A minibinder on the strand edge of YbeY

The surface that this binder covers has two neighboring parts: the exposed edge of a β-strand, which offers backbone partners to a strand from outside, and the start of the chain, which is basic and lies near several nonpolar helix residues. The target is the endoribonuclease YbeY from a Myxococcales bacterium. Every structure and every binding effect described here is computed, not measured in a laboratory.

Target sequence: MRRVAATICADWVTDAPTEVSLVITDDAGIRQLNQRWRGKDASTDVLSFPQFDPPVPRSAPCLGDVVISLETAVRQARDAGHGLSDEMIILLVHGLLHLLGCDHMESGEREQMDVLERAWLRRFRVNKGLVQRAGGS
Starting binder sequence: PPNLILRLKIYLPNGKIFSYTAEELKELLKKYKNDPSLPEPLRAAAATALPFFDDDDDDDDDELLAYLYKILKEALDEYLKNQ

In the starting model, the binder's first strand (positions 4 to 11) pairs through its backbone with the target's T18, V20, L22 and I24. Binder R7 forms a salt bridge with the target's E19, and binder K9 forms one with the target's D65. Farther along, acidic residues around the start of the binder's third helix face the target's M1 and R3, while Y69 on that helix packs against the target's L70. This design is the first baseline, and each variant below is compared with the baseline of its moment.

What happens when P becomes L at position 13, in the loop just after the binder's first strand? The substitution is predicted to weaken binding, so the baseline stays. P13 packs on the target's A28, and its backbone hydrogen-bonds to the target's Q32. With L13 the model settles on no reliable placement, so no new contacts can be read. Proline restricts the backbone more than leucine does, which may help hold this loop in place.

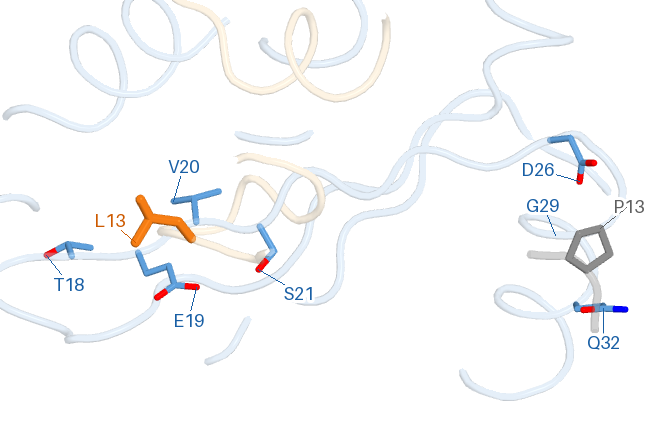
P to L at position 13, with the old side chain gray, the new one orange and target residues including A28's neighbors D26, G29 and Q32 blue; the variant is laid onto the earlier design's pose. Each close-up shows one of several predicted models, with close polar atoms joined by dashes; a bond that most other predictions lack is treated as absent in the text.

What if three substitutions arrive together: N to R at position 3 before the strand, L to M at position 6 in it, and D to A at position 62 on the third helix? The variant is predicted to strengthen binding by a large margin and becomes the baseline. N3 gives up side-chain hydrogen bonds to the target's T14 and D15, though its successor R3 keeps the backbone pairing with T18. M6 still packs on the target's M1 and R2 and adds V20, L22 and L92. A62 trades a hydrogen bond to the target's S85 for packing on M1, S85 and M88. The added nonpolar contact probably helps, but the three effects cannot be separated.

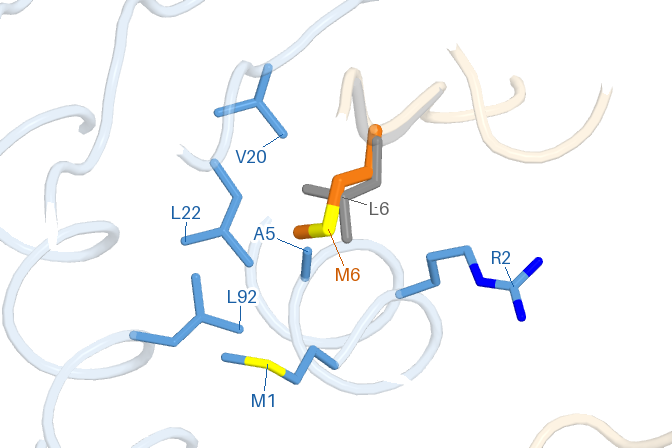
L to M at position 6, with the target's M1, R2, A5, V20, L22 and L92.

Can the strand take R to D at position 7, alongside D to F at position 56 in the loop before the third helix? This pair is predicted to destabilize the complex severely, and the baseline is kept. R7 had packed on the target's E19 and S21 and formed a salt bridge with E19; D7 keeps only backbone pairing, now with L22 and I24. Position 56 makes only slight contact either way. An acid near the acidic E19 is a likely part of the problem, though the pair was not split.

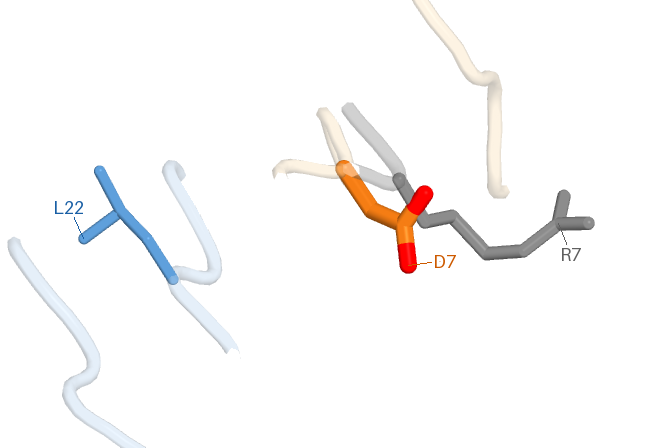
R to D at position 7, near the target's L22, with the old binder laid onto the new pose.

How does the third helix respond to A to I at position 62, A to Y at position 66 and Y to K at position 69? Binding is predicted to weaken greatly, and the baseline does not change. Before, A62 packed on the target's M1, S85 and M88, A66 on L70, and Y69 on I24, T25, D26 and L70, with a hydrogen bond to D26. The new model has no dependable pose, so its contacts explain nothing. Added bulk at two small positions may be hard to fit, but no single substitution can be blamed.

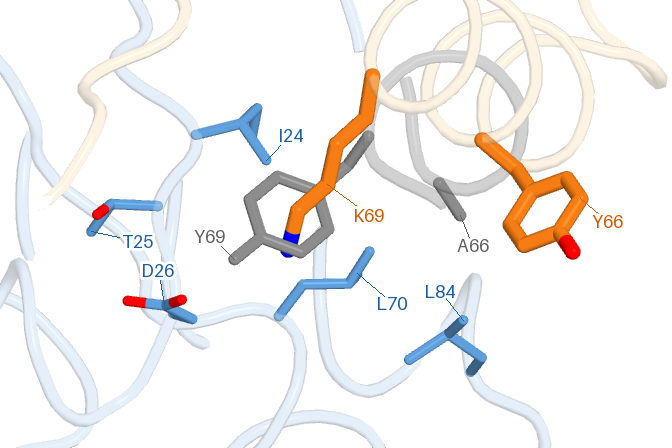
Y to K at position 69 and A to Y at position 66, with the target's I24, T25, D26, L70 and L84.

What follows from K to G at position 9 in the strand, with D to L at position 59 and A to S at position 66 on the third helix? The variant is predicted to weaken binding, and the baseline stands. G9 keeps the backbone pairing with the target's L22 and I24 but has no side chain to replace K9's hydrogen bond to S21 or its salt bridge with D65. L59 loses packing on S85, while S66 still packs on L70. The missing charge pair at position 9 may contribute, although the test does not isolate it.

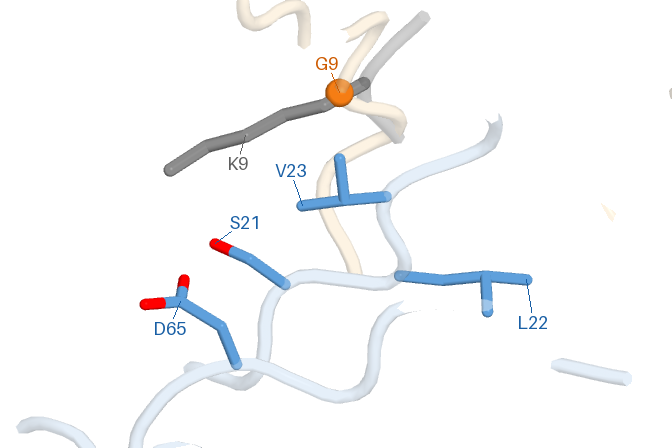
K to G at position 9, with the target's S21, L22, V23 and D65.

Does trimming L to V at position 4, at the start of the strand, matter? The complex is predicted to be about as stable as before, and the baseline is retained. L4 packs on the target's A5, A6, C9, T18 and V20; V4 gives up A5 and V20 but reaches A10. Nearby, binder R3 gains side-chain hydrogen bonds to the backbone of the target's V13 and T14. Both side chains are nonpolar, which may be why the change costs so little.

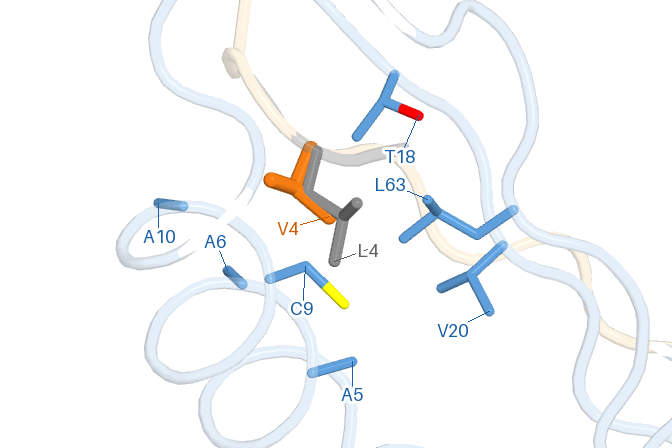
L to V at position 4, with the target's A5, A6, C9, A10, T18, V20 and L63.

And if D becomes S at position 59 while A becomes V at position 66, both on the third helix? The pair is predicted to destabilize the complex, so the baseline remains. D59 sat close to the target's D86, a like charge, yet removing it brings no net gain here. The backbone of S59 hydrogen-bonds to S85, and V66 still packs on L70. Neighboring D58, however, loses its salt bridge with the target's R3 and its backbone pairing with M1. That lost opposite-charge contact may outweigh the relief.

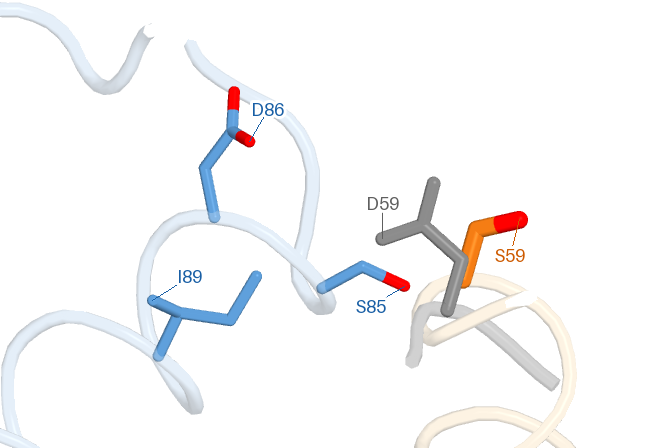
D to S at position 59, with the target's S85, D86 and I89.

What do Y to H at position 11, at the strand's end, and P to R at position 13 do together? They are predicted to weaken binding greatly, and the baseline is unchanged. The whole pose shifts. Y11 had paired with the target's I24 and packed on T25, G29 and L33; H11 instead contacts D26 and G29 and hydrogen-bonds to T25 and D26. R13 makes no lasting contact. Histidine's greater polarity may suit the nonpolar L33 poorly, but either substitution could be responsible.

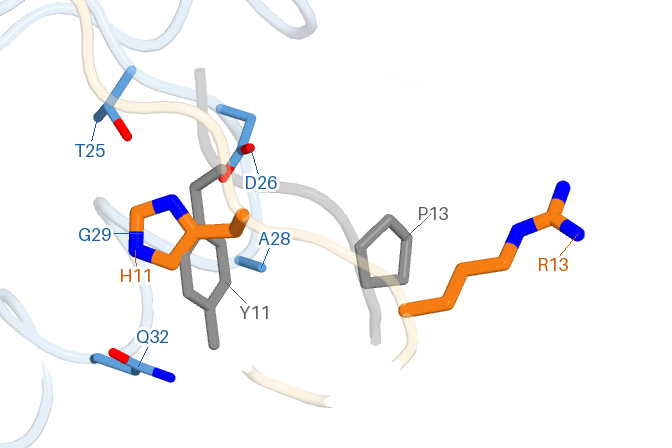
Y to H at position 11 and P to R at position 13, with the target's T25, D26, A28, G29 and Q32, and the old binder laid onto the new pose.

Is I to S at position 5 tolerated in the strand? Alone, it is predicted to weaken binding, and the baseline stays in place. The backbone pairing with the target's T18 and V20 survives intact. The recorded losses lie elsewhere, where binder D58 drops contacts with M1 and R2. The contacts at position 5 therefore do not explain the result directly, though swapping a nonpolar side chain for a small polar one may play a part.

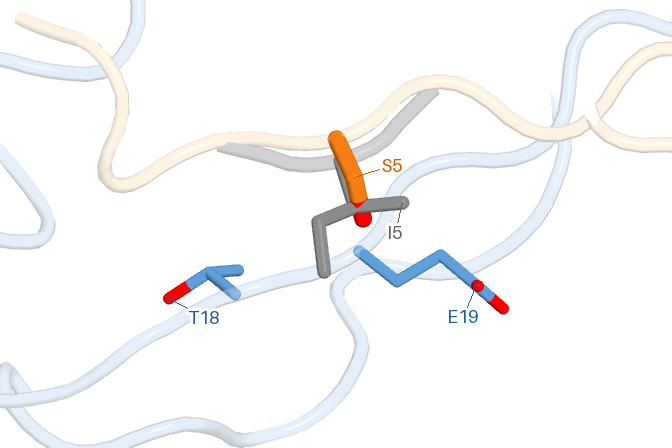
I to S at position 5, with the target's T18 and E19.

What about P to I at position 2, near the start of the binder, with R to V at position 7? Together they are predicted to destabilize the complex strongly, leaving the baseline as it was. I2 actually gains packing on the target's T14, D15, A16 and P17. V7 keeps the backbone pairing with V20 and L22 but loses R7's salt bridge with E19. The lost charge pair is a plausible cause, though not a proven one.

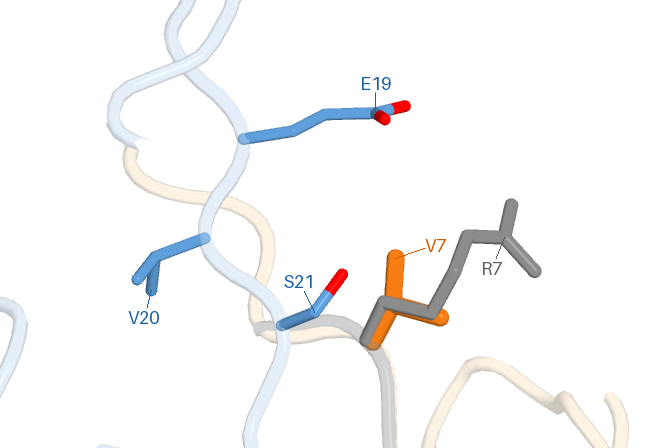
R to V at position 7, with the target's E19, V20 and S21.

What does A to Y at position 22, on the binder's first helix, bring? This single substitution is predicted to strengthen binding, and the variant becomes the baseline. Both A22 and Y22 pack on the target's R2, while binder I5 regains packing on E19. A large aromatic side chain can offer R2 more surface than alanine's methyl group, which may account for the gain.

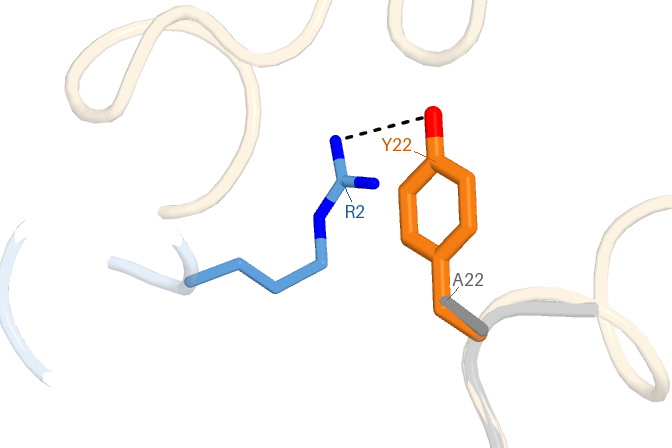
A to Y at position 22, with the target's R2.

How do P to S at position 1 and Y to L at position 11 fare as a pair? They are predicted to stabilize the complex further, and the variant is the new baseline. Position 1 makes no lasting contact before or after. L11 keeps its backbone bonds to the target's I24 and T25 and its packing on T25, but gives up G29, L33 and a hydrogen bond to Q32. Fewer contacts accompany a better prediction, so the contacts do not explain this gain.

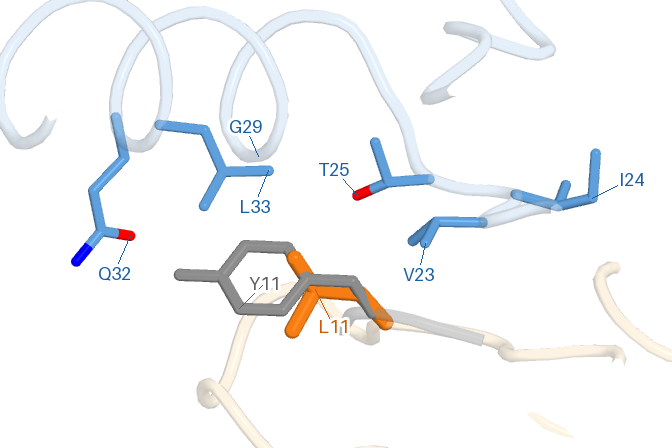
Y to L at position 11, with the target's V23, I24, T25, G29, Q32 and L33.

Suppose L to V at position 4 returns with P to L at position 13 and T to N at position 21, on the binder's second strand. Does it hold up? The trio is predicted to weaken binding greatly, and the baseline is kept. No trustworthy pose emerges, so the new contacts are unknown. T21 had no lasting contact to lose, and L to V at position 4 made little difference alone in an earlier baseline. Losing proline at position 13 may matter more, but this remains an inference.

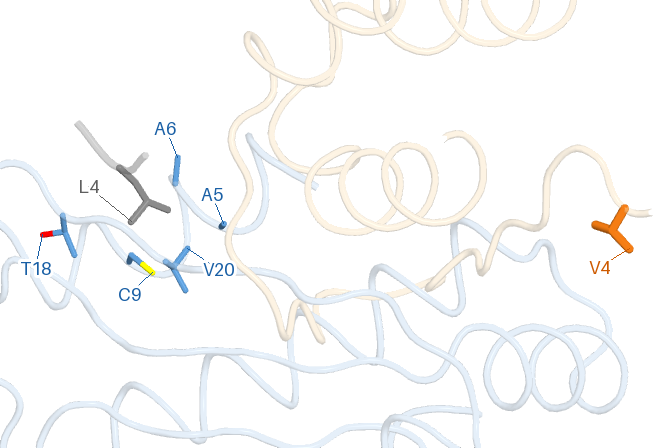
L to V at position 4, with the target's A5, A6, C9, T18 and V20, and the variant laid onto the earlier design's pose.

Can aromatic residues serve at three places at once: P to F at position 2, M to F at position 6 and D to Y at position 56? The variant is predicted to destabilize the complex severely, and the baseline holds. F2 leaves the target's T14, D15 and A16 for A6, C9, A10 and V13. F6 keeps M1, R2 and L22 but loses L92, and Y56 loses D56's packing on R3. Binder D55 and D58 also lose contacts with the target's first residues. The large rings may disturb their surroundings, but the three are not separated.

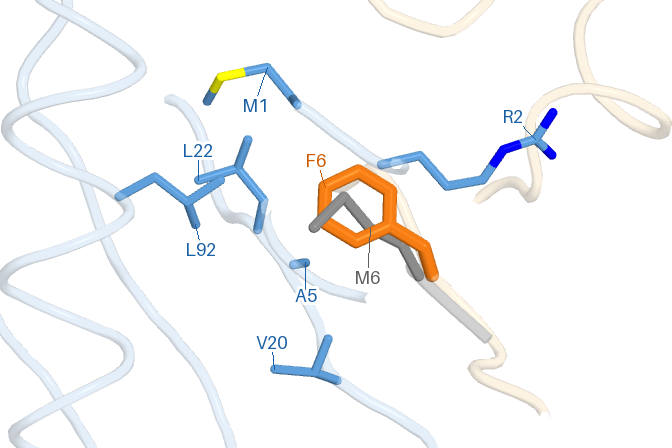
M to F at position 6, with the target's M1, R2, A5, V20, L22 and L92.

What if I to S at position 5 is joined by P to L at position 13? Binding is predicted to weaken greatly, and the baseline does not move. S5 keeps the backbone pairing with the target's T18 and V20 but loses packing on E19. L13 gains packing on A28, while binder P2 loses T14, D15 and A16. The smaller, polar serine probably supports less packing, yet the pair leaves each share uncertain.

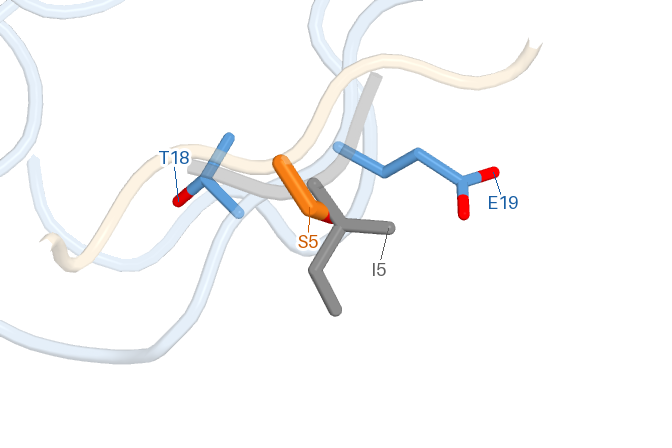
I to S at position 5, with the target's T18 and E19.

Finally, what do P to L at position 13 and K to R at position 33, on the first helix, do together? They are predicted to destabilize the complex strongly, and the baseline stays. P13 touched the target's D26 only lightly, and K33 had no lasting contact. The variant yields no firm pose, so the contacts cannot explain the size of the loss. Since K to R preserves the positive charge, the loss of proline is the likelier cause, but not an isolated one.

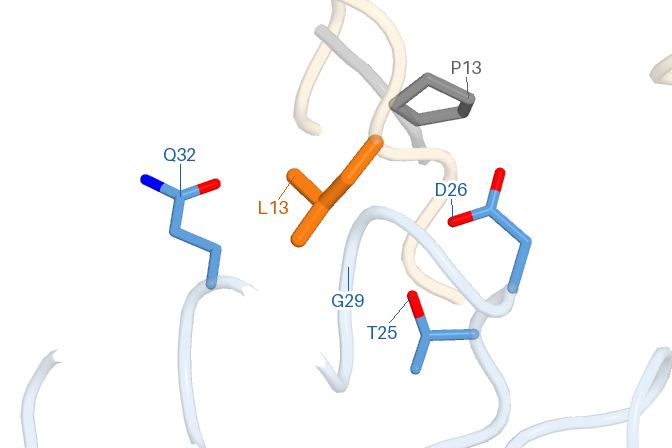
P to L at position 13, with the target's T25, D26, G29 and Q32.

The best design overall is the last baseline, which joins P1S, N3R, L6M, Y11L, A22Y and D62A. It is predicted to bind far more strongly than the start.

Final binder sequence: SPRLIMRLKILLPNGKIFSYTYEELKELLKKYKNDPSLPEPLRAAAATALPFFDDDDDDDDAELLAYLYKILKEALDEYLKNQ

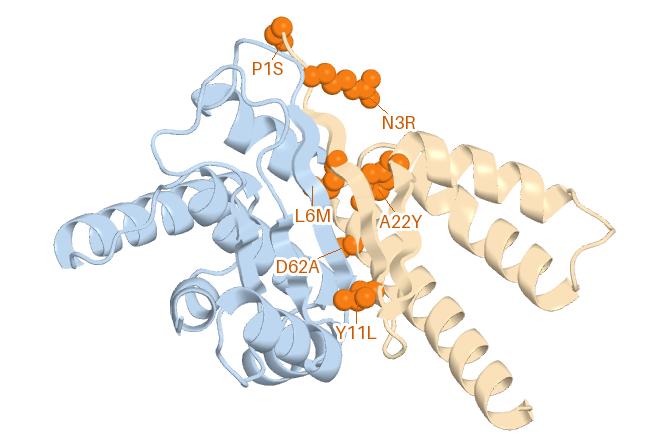
The whole final complex, with the target pale blue, the binder pale orange and the side chains that differ from the start shown as orange spheres.

What, then, does this target want from a binder? The predictions favor a strand that pairs through its backbone with the target's T18, V20, L22 and I24, though pairing alone is not enough. Position 4 accepts leucine or valine, and position 5 favors isoleucine over serine. Methionine at position 6 belongs to a successful combination, whereas phenylalanine there appears only in a poor one. Position 7 seems to need a positive side chain for E19, and position 9 one for D65, though every replacement tested there came with others. Leucine at position 11 does well alongside the change at position 1. Proline at position 13 looks worth keeping: every variant that replaces it is predicted to do worse, including the one that changes nothing else.

On the helices, tyrosine at position 22 suits the target's R2. Acids at positions 58 and 61 face the basic start of the target, and the predictions favor keeping them there. Small alanines at positions 62 and 66 and tyrosine at position 69 fit the best model, but their individual worth is untested. The main things to avoid are an acid facing E19, a polar side chain at position 5 and the loss of proline at position 13.